The target is a DUF5640 domain-containing protein: MKKLLLSIAMLFSIAMYSHDLSDKLRGAWSSEKTSYYVVILHDENKGYELVNFSFAENQTLKETVVEEGKNYIKTKVYNPTNDFETFVTYTFINGELHCEFEGKSNHVTIYKKYWLMTN

The starting binder is a nanobody: QVQLQESGGGLVQAGGSLRLSCAASGSITSMDIMGWYRQAPGKQREFVAISFMGGTSYAGSVKGRFTISRDNAKNTVYLQMNSLEPEDTAVYYCNVLNERGEYWGQGTQVTVSA

Folding the sequences together gives this model.
């Protein structure tokens, strides 16, 4: 009885947190350190869609979410220009989106939301 | 809230052209991100084109053939599709992303026959 009730409460809490992350991530993100933008969309039925692009480079990177944690998503990214495939972790920290390519942990690009949601 | 209505889809032979329109109702500003996405049967929805801060960007598969444009007076975004190929067959969706949310149209079917 107690173990079953605890398990149900924990599952309910996990579902609520998943909605909280997507609401925080959804939007457009920019950085003064790069010409790339990250646009994050989220549909309850289709999940995440990320578009990572640069007007200056005339380049768009295809990203597919492969993992979601409490405050992060991990994507697989393919760059057809150089046939590059890797993973990127996007971590939400204090209103910022911290972007780190796999194998480059000492190089984090910090994105800020292009515009802030009201309240 | 923003409501979006796509139009201009249809059946066209390979090599042909179509112009899609997306009319927005409600509050749309020049700061809003407007885009086109498409979903072919059995595939995930994919990015096609985006208009943002006076710039545009395209998926590699459509670059040079498709052009996104905007008419501020009509609150409308367009997708001009030239040199259409059978692989362009999909439902095309208009999207608006702004500080208040993410908005999608119902989609318009584009079918390109060989």
């Amino acid at each position: 009885m107690k173990k079953l009730l605890l398990s149900i409460a924990m599952l309910f809490s996990i579902a609520m947190y998943s909605h909280d992350l997507s609401d925080k991530l959804r939007g457009a993100w920019s950085s003064e350190k790069t010409s790339y933008y990250v646009v994050i969309l989220h549909d309850e039925n289709k999940g995440y869609e990320l578009v990572n692009f640069s007007f200056a480079e005339n380049q768009t990177l295809k990203e597919t979410v492969v993992e979601e944690g409490k405050n992060y998503i991990k994507t697989k990214v393919y760059n057809p220009t150089n046939d590059f495939e890797t993973f990127v972790t996007y971590t939400f920290i204090n209103g910022e989106l911290h972007c780190e390519f796999e194998g480059k942990s000492n190089h984090v690009t910090i994105y800020k939301k292009y515009w802030l949601m009201t309240n | 809230q923003v409501q979006l209505q796509e139009s201009g889809g249809g059946l066209v032979q390979a090599g042909g052209s179509l112009r899609l329109s997306c009319a927005a109702s409600g509050s749309i500003t020049s700061m809003d991100i407007m885009g086109w996405y498409r979903q072919a049967p059995g595939k995930q929805r994919e990015f096609v084109a985006i208009s943002f801060m006076g710039g545009t960007s395209y998926a590699g598969s459509v670059k040079g053939r498709f052009t996104i444009s905007r008419d501020n007076a009509k609150n409308t975004v367009y997708l001009q599709m030239n040199s259409l190929e059978p692989e362009d067959t999909a439902v095309y969706y208009c999207n608006v992303l702004n500080e208040r949310g993410e908005y999608w149209g119902q989609g318009t079917q584009v079918t390109v026959s060989a």

The site consists of target strands bearing Tyr37, Val39, Leu41 and Phe53, together with Arg26 and Phe55 in loops and the helical residues Tyr114 and Trp115. The nanobody meets it with its framework and all three binding loops, CDR1 to CDR3. Numbering runs sequentially along each chain and follows no antibody scheme. All structures and binding outcomes here are computational estimates, and none has been measured.

Each trial modifies the baseline, the best design so far.

## Trial 1: Asn98

Q: What does N98K do in CDR3?

A: It is predicted to improve binding and joins the baseline. Both side chains only graze target Trp115. Binder Ile33 gains contact with target Tyr114, and binder Ile50 with target Val39, so the benefit may be indirect.

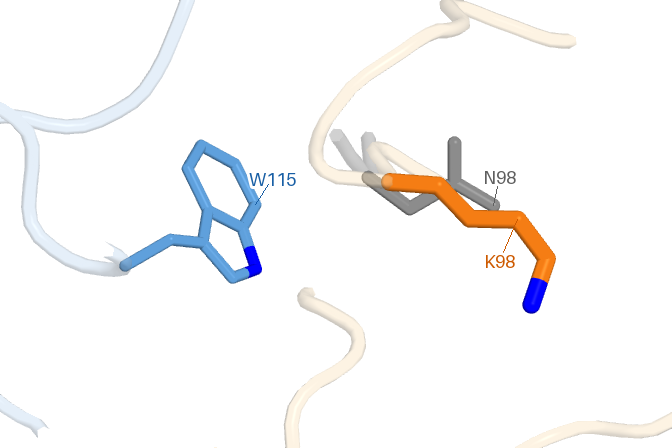
N98K beside target Trp115, with the old side chain gray, the new one orange and the target blue. Here and below, any dashes link polar atoms that lie close in one sampled model; the description keeps to bonds found in a majority of the models.

## Trial 2: Ile50

Q: How does I50V fare in CDR2?

A: It comes out far behind in the prediction. Ile50 rests against target Val39 and Phe53, whereas the variant cannot be placed reliably. This hydrophobic patch may need isoleucine's extra carbon.

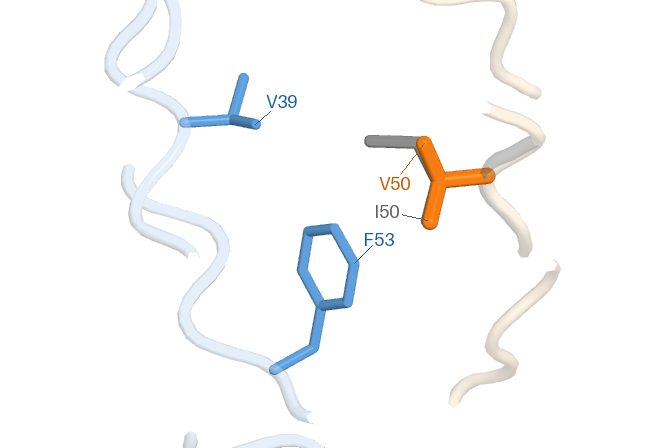
I50V overlaid on the earlier pose, near target Val39 and Phe53.

## Trial 3: Phe52

Q: What follows from F52V in CDR2?

A: Predicted binding is about the same, and the baseline stays. Valine keeps phenylalanine's contacts with target Tyr37, Phe53, Phe55 and Tyr114, suggesting that a ring is optional. Binder Ile33 loses target Trp115, and binder Met53 loses target Tyr114.

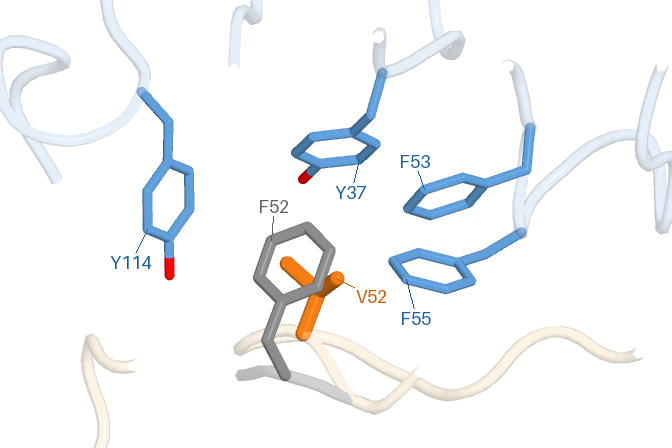
F52V among target Tyr37, Phe53, Phe55 and Tyr114.

## Trial 4: Phe52 and Leu97

Q: What happens when F52W accompanies L97K in CDR3?

A: The variant is expected to be a far weaker binder and has no dependable pose. Tryptophan may crowd the target's aromatic cluster, while lysine brings charge where leucine meets target Gly27, Leu41 and Trp115. This trial cannot separate the two effects.

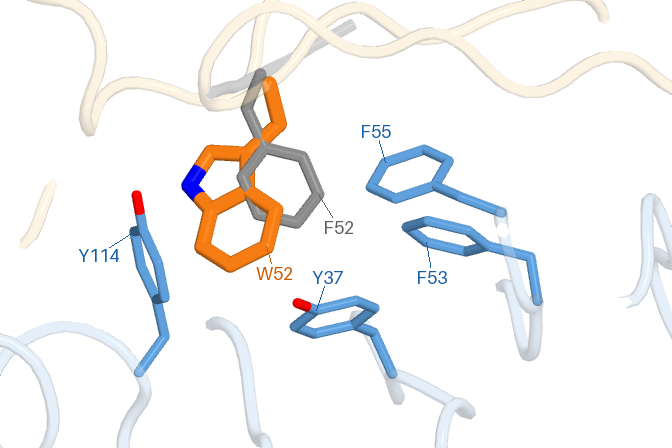
F52W overlaid on the earlier pose, among target Tyr37, Phe53, Phe55 and Tyr114.

## Trial 5: Gly54

Q: How does G54Y affect CDR2?

A: It comes out ahead in the prediction and is carried forward. Glycine has no consistent contact, but tyrosine reaches target Tyr37, Phe55 and Tyr114, and binder Phe52 gains target Val39. Covering more of this aromatic surface plausibly helps.

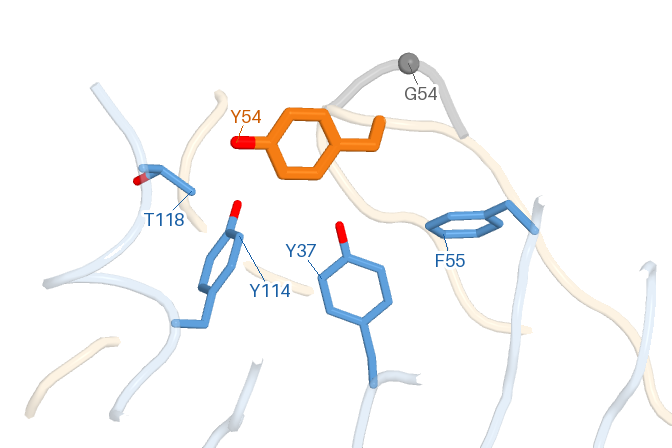
G54Y with target Tyr37, Phe55 and Tyr114.

## Trial 6: Ile33

Q: What does I33L do in CDR1?

A: It is predicted to impair binding and is set aside. Leucine keeps target Tyr114 and Trp115 and adds Ala28, so the contacts do not explain the decline.

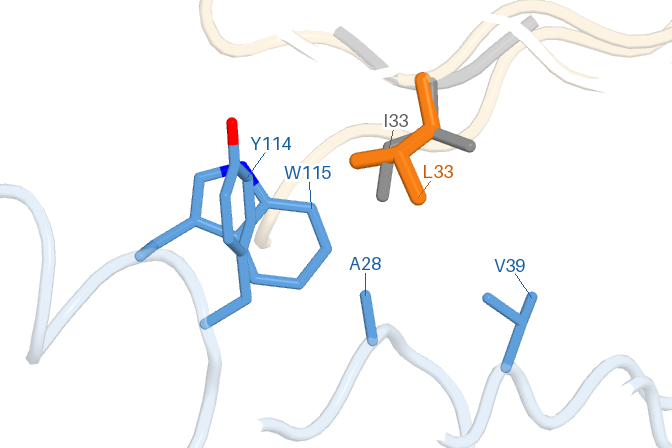
I33L near target Ala28, Val39, Tyr114 and Trp115.

## Trial 7: Leu97

Q: How does L97K fare alone?

A: The variant is predicted to bind far worse. Leucine lies against target Gly27, Leu41 and Trp115, but with lysine no convincing pose emerges. Burying a charge there is probably costly, which could also account for trial 4.

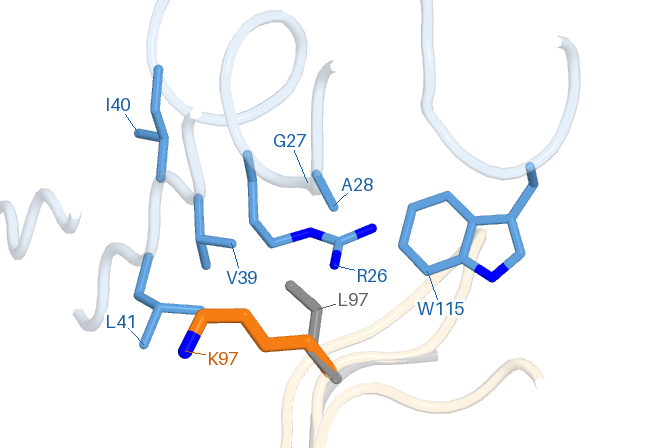
L97K overlaid on the earlier pose, near target Gly27, Leu41 and Trp115.

## Trial 8: Asn95

Q: What is the effect of N95K in CDR3?

A: It is predicted to impair binding severely, leaving the pose uncertain. Asn95 only brushes target Leu41, but a longer, charged side chain may fit poorly beside that nonpolar residue.

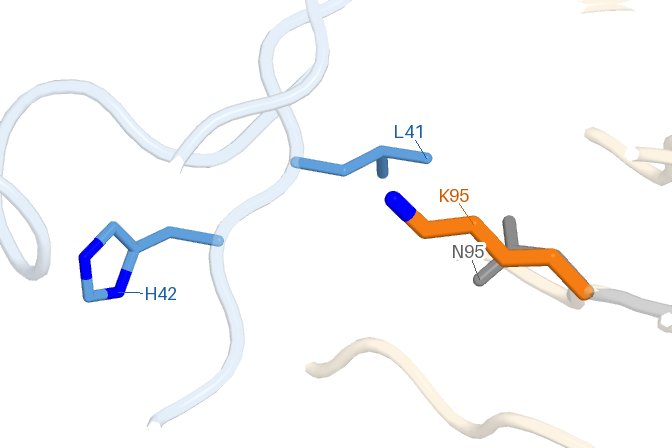
N95K overlaid on the earlier pose, beside target Leu41 and His42.

## Trial 9: Phe52

Q: What happens when F52Y adds a hydroxyl?

A: The design comes out far behind in the prediction. Position 52 keeps target Tyr37, Phe53 and Phe55 but loses Val39 and Tyr114, and binder Tyr54 loses target Phe55. The polar group may be hard to accommodate in this hydrophobic cluster.

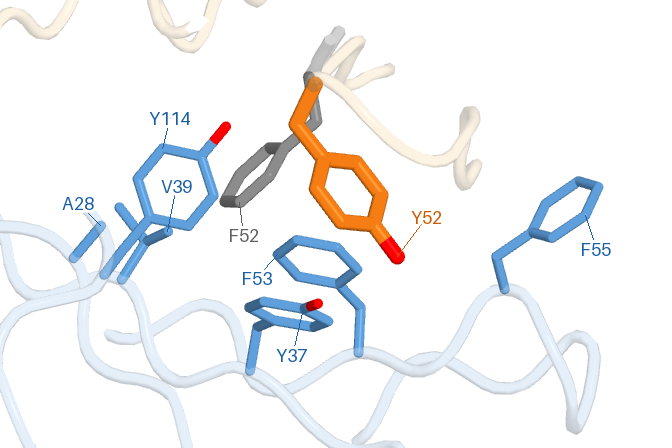
F52Y among target Tyr37, Val39, Phe53, Phe55 and Tyr114.

## Trial 10: Tyr58

Q: What does Y58L change in CDR2?

A: The prediction is essentially level, so the baseline stands. Either residue hydrogen-bonds to target Thr60 through its own backbone, which probably explains the tolerance.

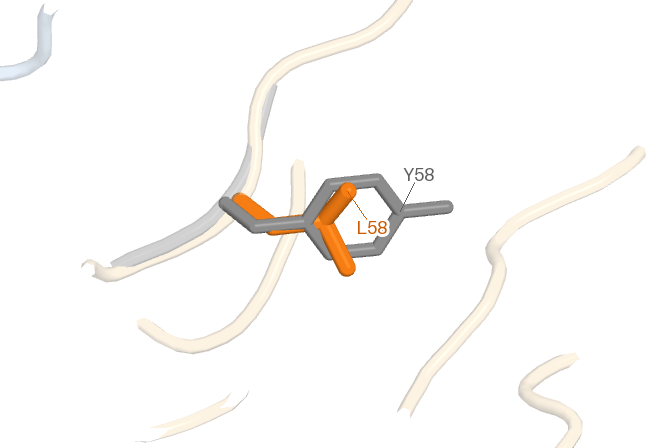
Y58L, with no target residue close enough to draw.

## Trial 11: Ile33 and Phe52

Q: How do I33L and F52M fare together?

A: The variant is expected to be a stronger binder and becomes the baseline. Leu33 adds target Ala28 to its contacts with Tyr114 and Trp115. Met52 retains the target's aromatic cluster, though it and binder Ile50 both lose target Val39. Since I33L alone falls behind, flexible methionine may supply the gain or help leucine fit, but F52M is not tested alone.

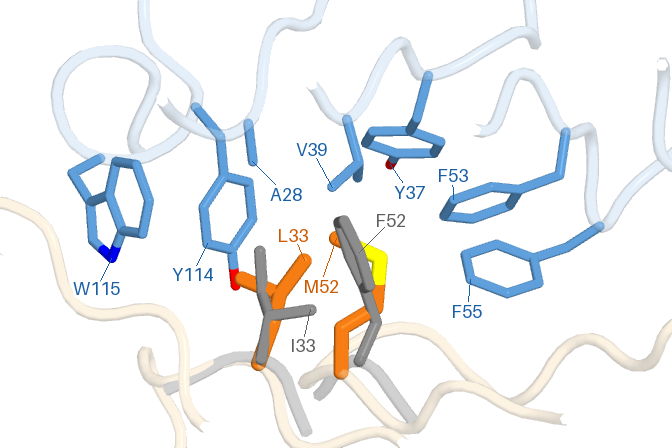
I33L and F52M with target Ala28, Tyr37, Phe53, Phe55, Tyr114 and Trp115.

## Trial 12: Gly55

Q: What follows from G55L in CDR2?

A: The design is predicted to bind much worse. Glycine skims target Phe55, whereas leucine meets target Leu41 in a different binding pose. The original arrangement may lack room for a side chain or need glycine's backbone flexibility.

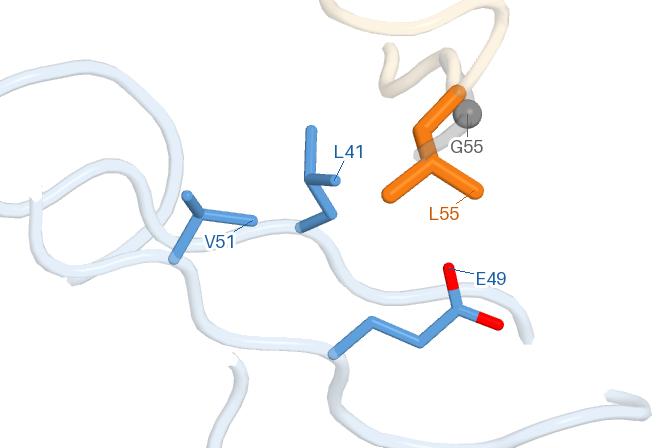
G55L with the earlier binder superimposed, near target Leu41, Glu49 and Val51.

## Trial 13: Tyr54

Q: What happens when Y54G restores glycine?

A: Predicted binding hardly changes, and Tyr54 stays in the baseline. Packing against target Tyr37, Phe55 and Tyr114 shrinks to a faint touch on Phe55. The contacts do not explain the contrast with trial 5; tyrosine may matter less alongside binder Leu33 and Met52.

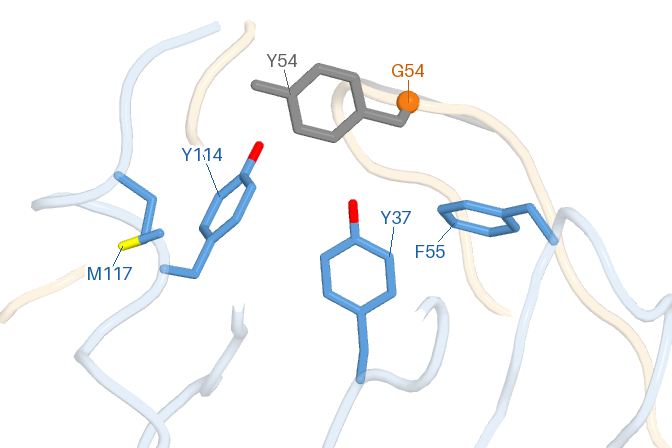
Y54G beside target Tyr37, Phe55 and Tyr114.

## Trial 14: Thr56 and Tyr58

Q: What do T56S and Y58N do together in CDR2?

A: They come out behind in the prediction, with an altered pose. Position 56 trades a light touch on target Phe55 for one on Leu41, and the backbone hydrogen bond from position 58 moves from target Thr60 to Arg26. Neither substitution can be blamed individually.

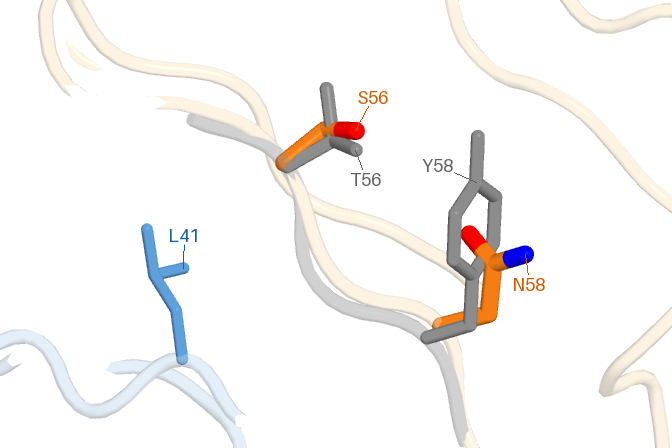
T56S and Y58N with the earlier binder superimposed, near target Leu41.

## Trial 15: Lys98

Q: How does K98W fare in CDR3?

A: A weaker binder is expected. The nanobody sits differently, with tryptophan grazing target Phe55 where lysine grazes Trp115. Such marginal contacts leave the cause unclear.

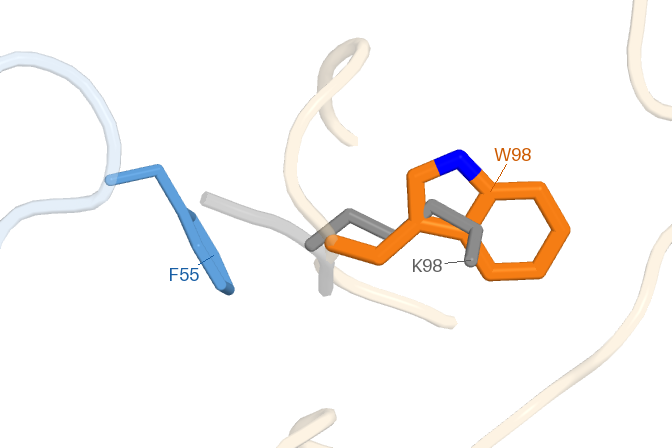
K98W with the earlier binder superimposed, near target Phe55.

## Trial 16: Glu99 and Glu102

Q: What is the effect of E99P with E102H in CDR3?

A: The pair is predicted to impair binding greatly. Pro99 keeps contact with target Trp115. His102 still lies against target Arg26 and Leu41, but lacks glutamate's salt bridge to Arg26 and hydrogen bond to the His42 backbone. Those losses are a likely cause, although proline may also strain the loop.

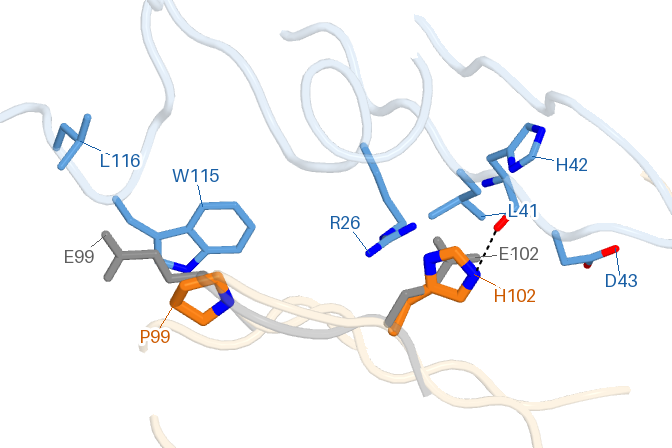
E99P and E102H with target Arg26, Leu41, His42 and Trp115.

## Trial 17: Met31 and Leu97

Q: What happens with M31F in CDR1 plus L97Y in CDR3?

A: The variant comes out far behind in the prediction. Position 31 keeps its backbone hydrogen bond to target Trp115 but trades packing against Tyr114 and Trp115 for Thr118. Tyr97 loses target Trp115, gaining Val39 and a hydrogen bond to the Ile40 backbone. Binder Glu102 loses its packing against target Arg26 and its bond to His42. Either ring could be disturbing the fit.

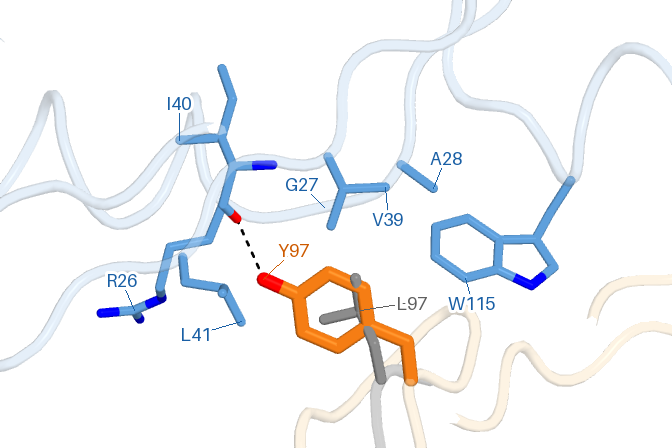
L97Y near target Gly27, Val39, Ile40, Leu41 and Trp115.

## Trial 18: Leu33

Q: What does L33F do in CDR1?

A: It is predicted to bind about equally well, so leucine stays. Phenylalanine keeps target Ala28, Tyr114 and Trp115 and adds Val39, while binder Tyr37 gains target Val51. Additional contacts need not bring an advantage.

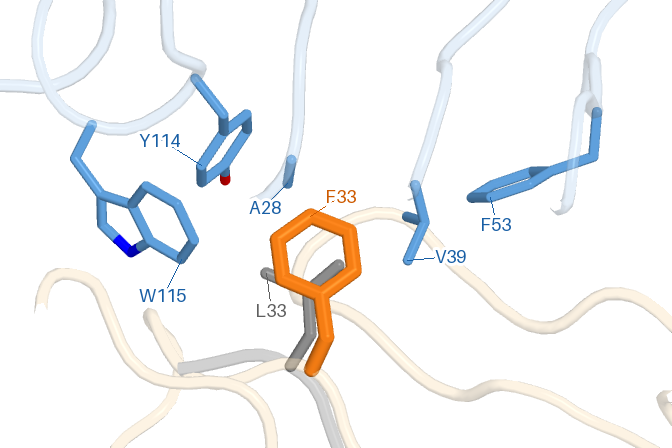
L33F among target Ala28, Val39, Tyr114 and Trp115.

## Trial 19: Gly55 and Leu97

Q: How do G55I and L97I fare together?

A: The variant is expected to be a much weaker binder and cannot be positioned with confidence. Replacing glycine beside target Phe55 may suffice, as trial 12 suggests. Isoleucine's branching at 97 could also upset packing against target Gly27, Leu41 and Trp115.

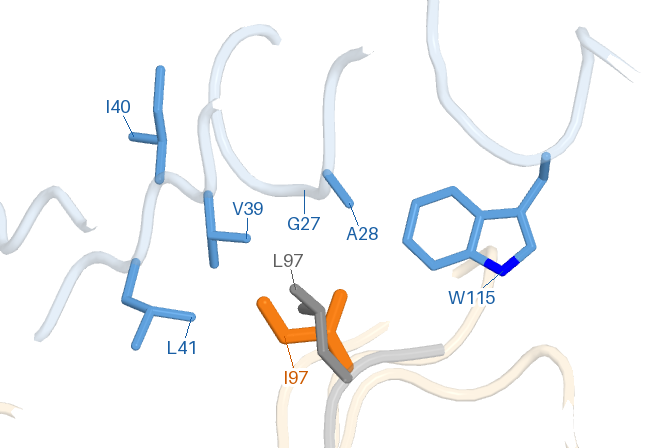
L97I overlaid on the earlier pose, near target Gly27, Leu41 and Trp115.

## The resulting design

The best design comes from trial 11 and carries I33L, F52M, G54Y and N98K: QVQLQESGGGLVQAGGSLRLSCAASGSITSMDLMGWYRQAPGKQREFVAISMMYGTSYAGSVKGRFTISRDNAKNTVYLQMNSLEPEDTAVYYCNVLKERGEYWGQGTQVTVSA

It is predicted to bind far better than the starting nanobody, with a confidently modelled interface.

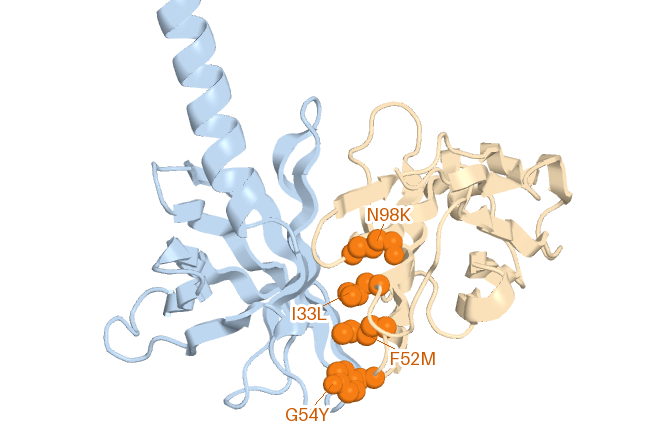
The final complex, with the target pale blue, the binder pale orange and the substituted side chains as orange spheres.

## What this target wants

The predictions favor nonpolar packing against the target's aromatic cluster. Binder position 50 prefers isoleucine to valine, while 52 accepts phenylalanine or valine and does best as methionine paired with Leu33. Alongside Met52, leucine or phenylalanine at 33 suits target Tyr114 and Trp115. Binder Tyr54 helps in one background but is dispensable in another, and lysine is the best residue tried at 98.

In CDR3, the models favor keeping Leu97 against target Leu41 and Trp115, and acidic Glu102 beside target Arg26. The best design also retains framework links, untested here, from binder Gln39 and Arg45 to target Lys46 and Glu49.

The predictions disfavor lysine at binder positions 95 and 97, tyrosine at 52, tryptophan at 98 and bulky replacements for Gly55.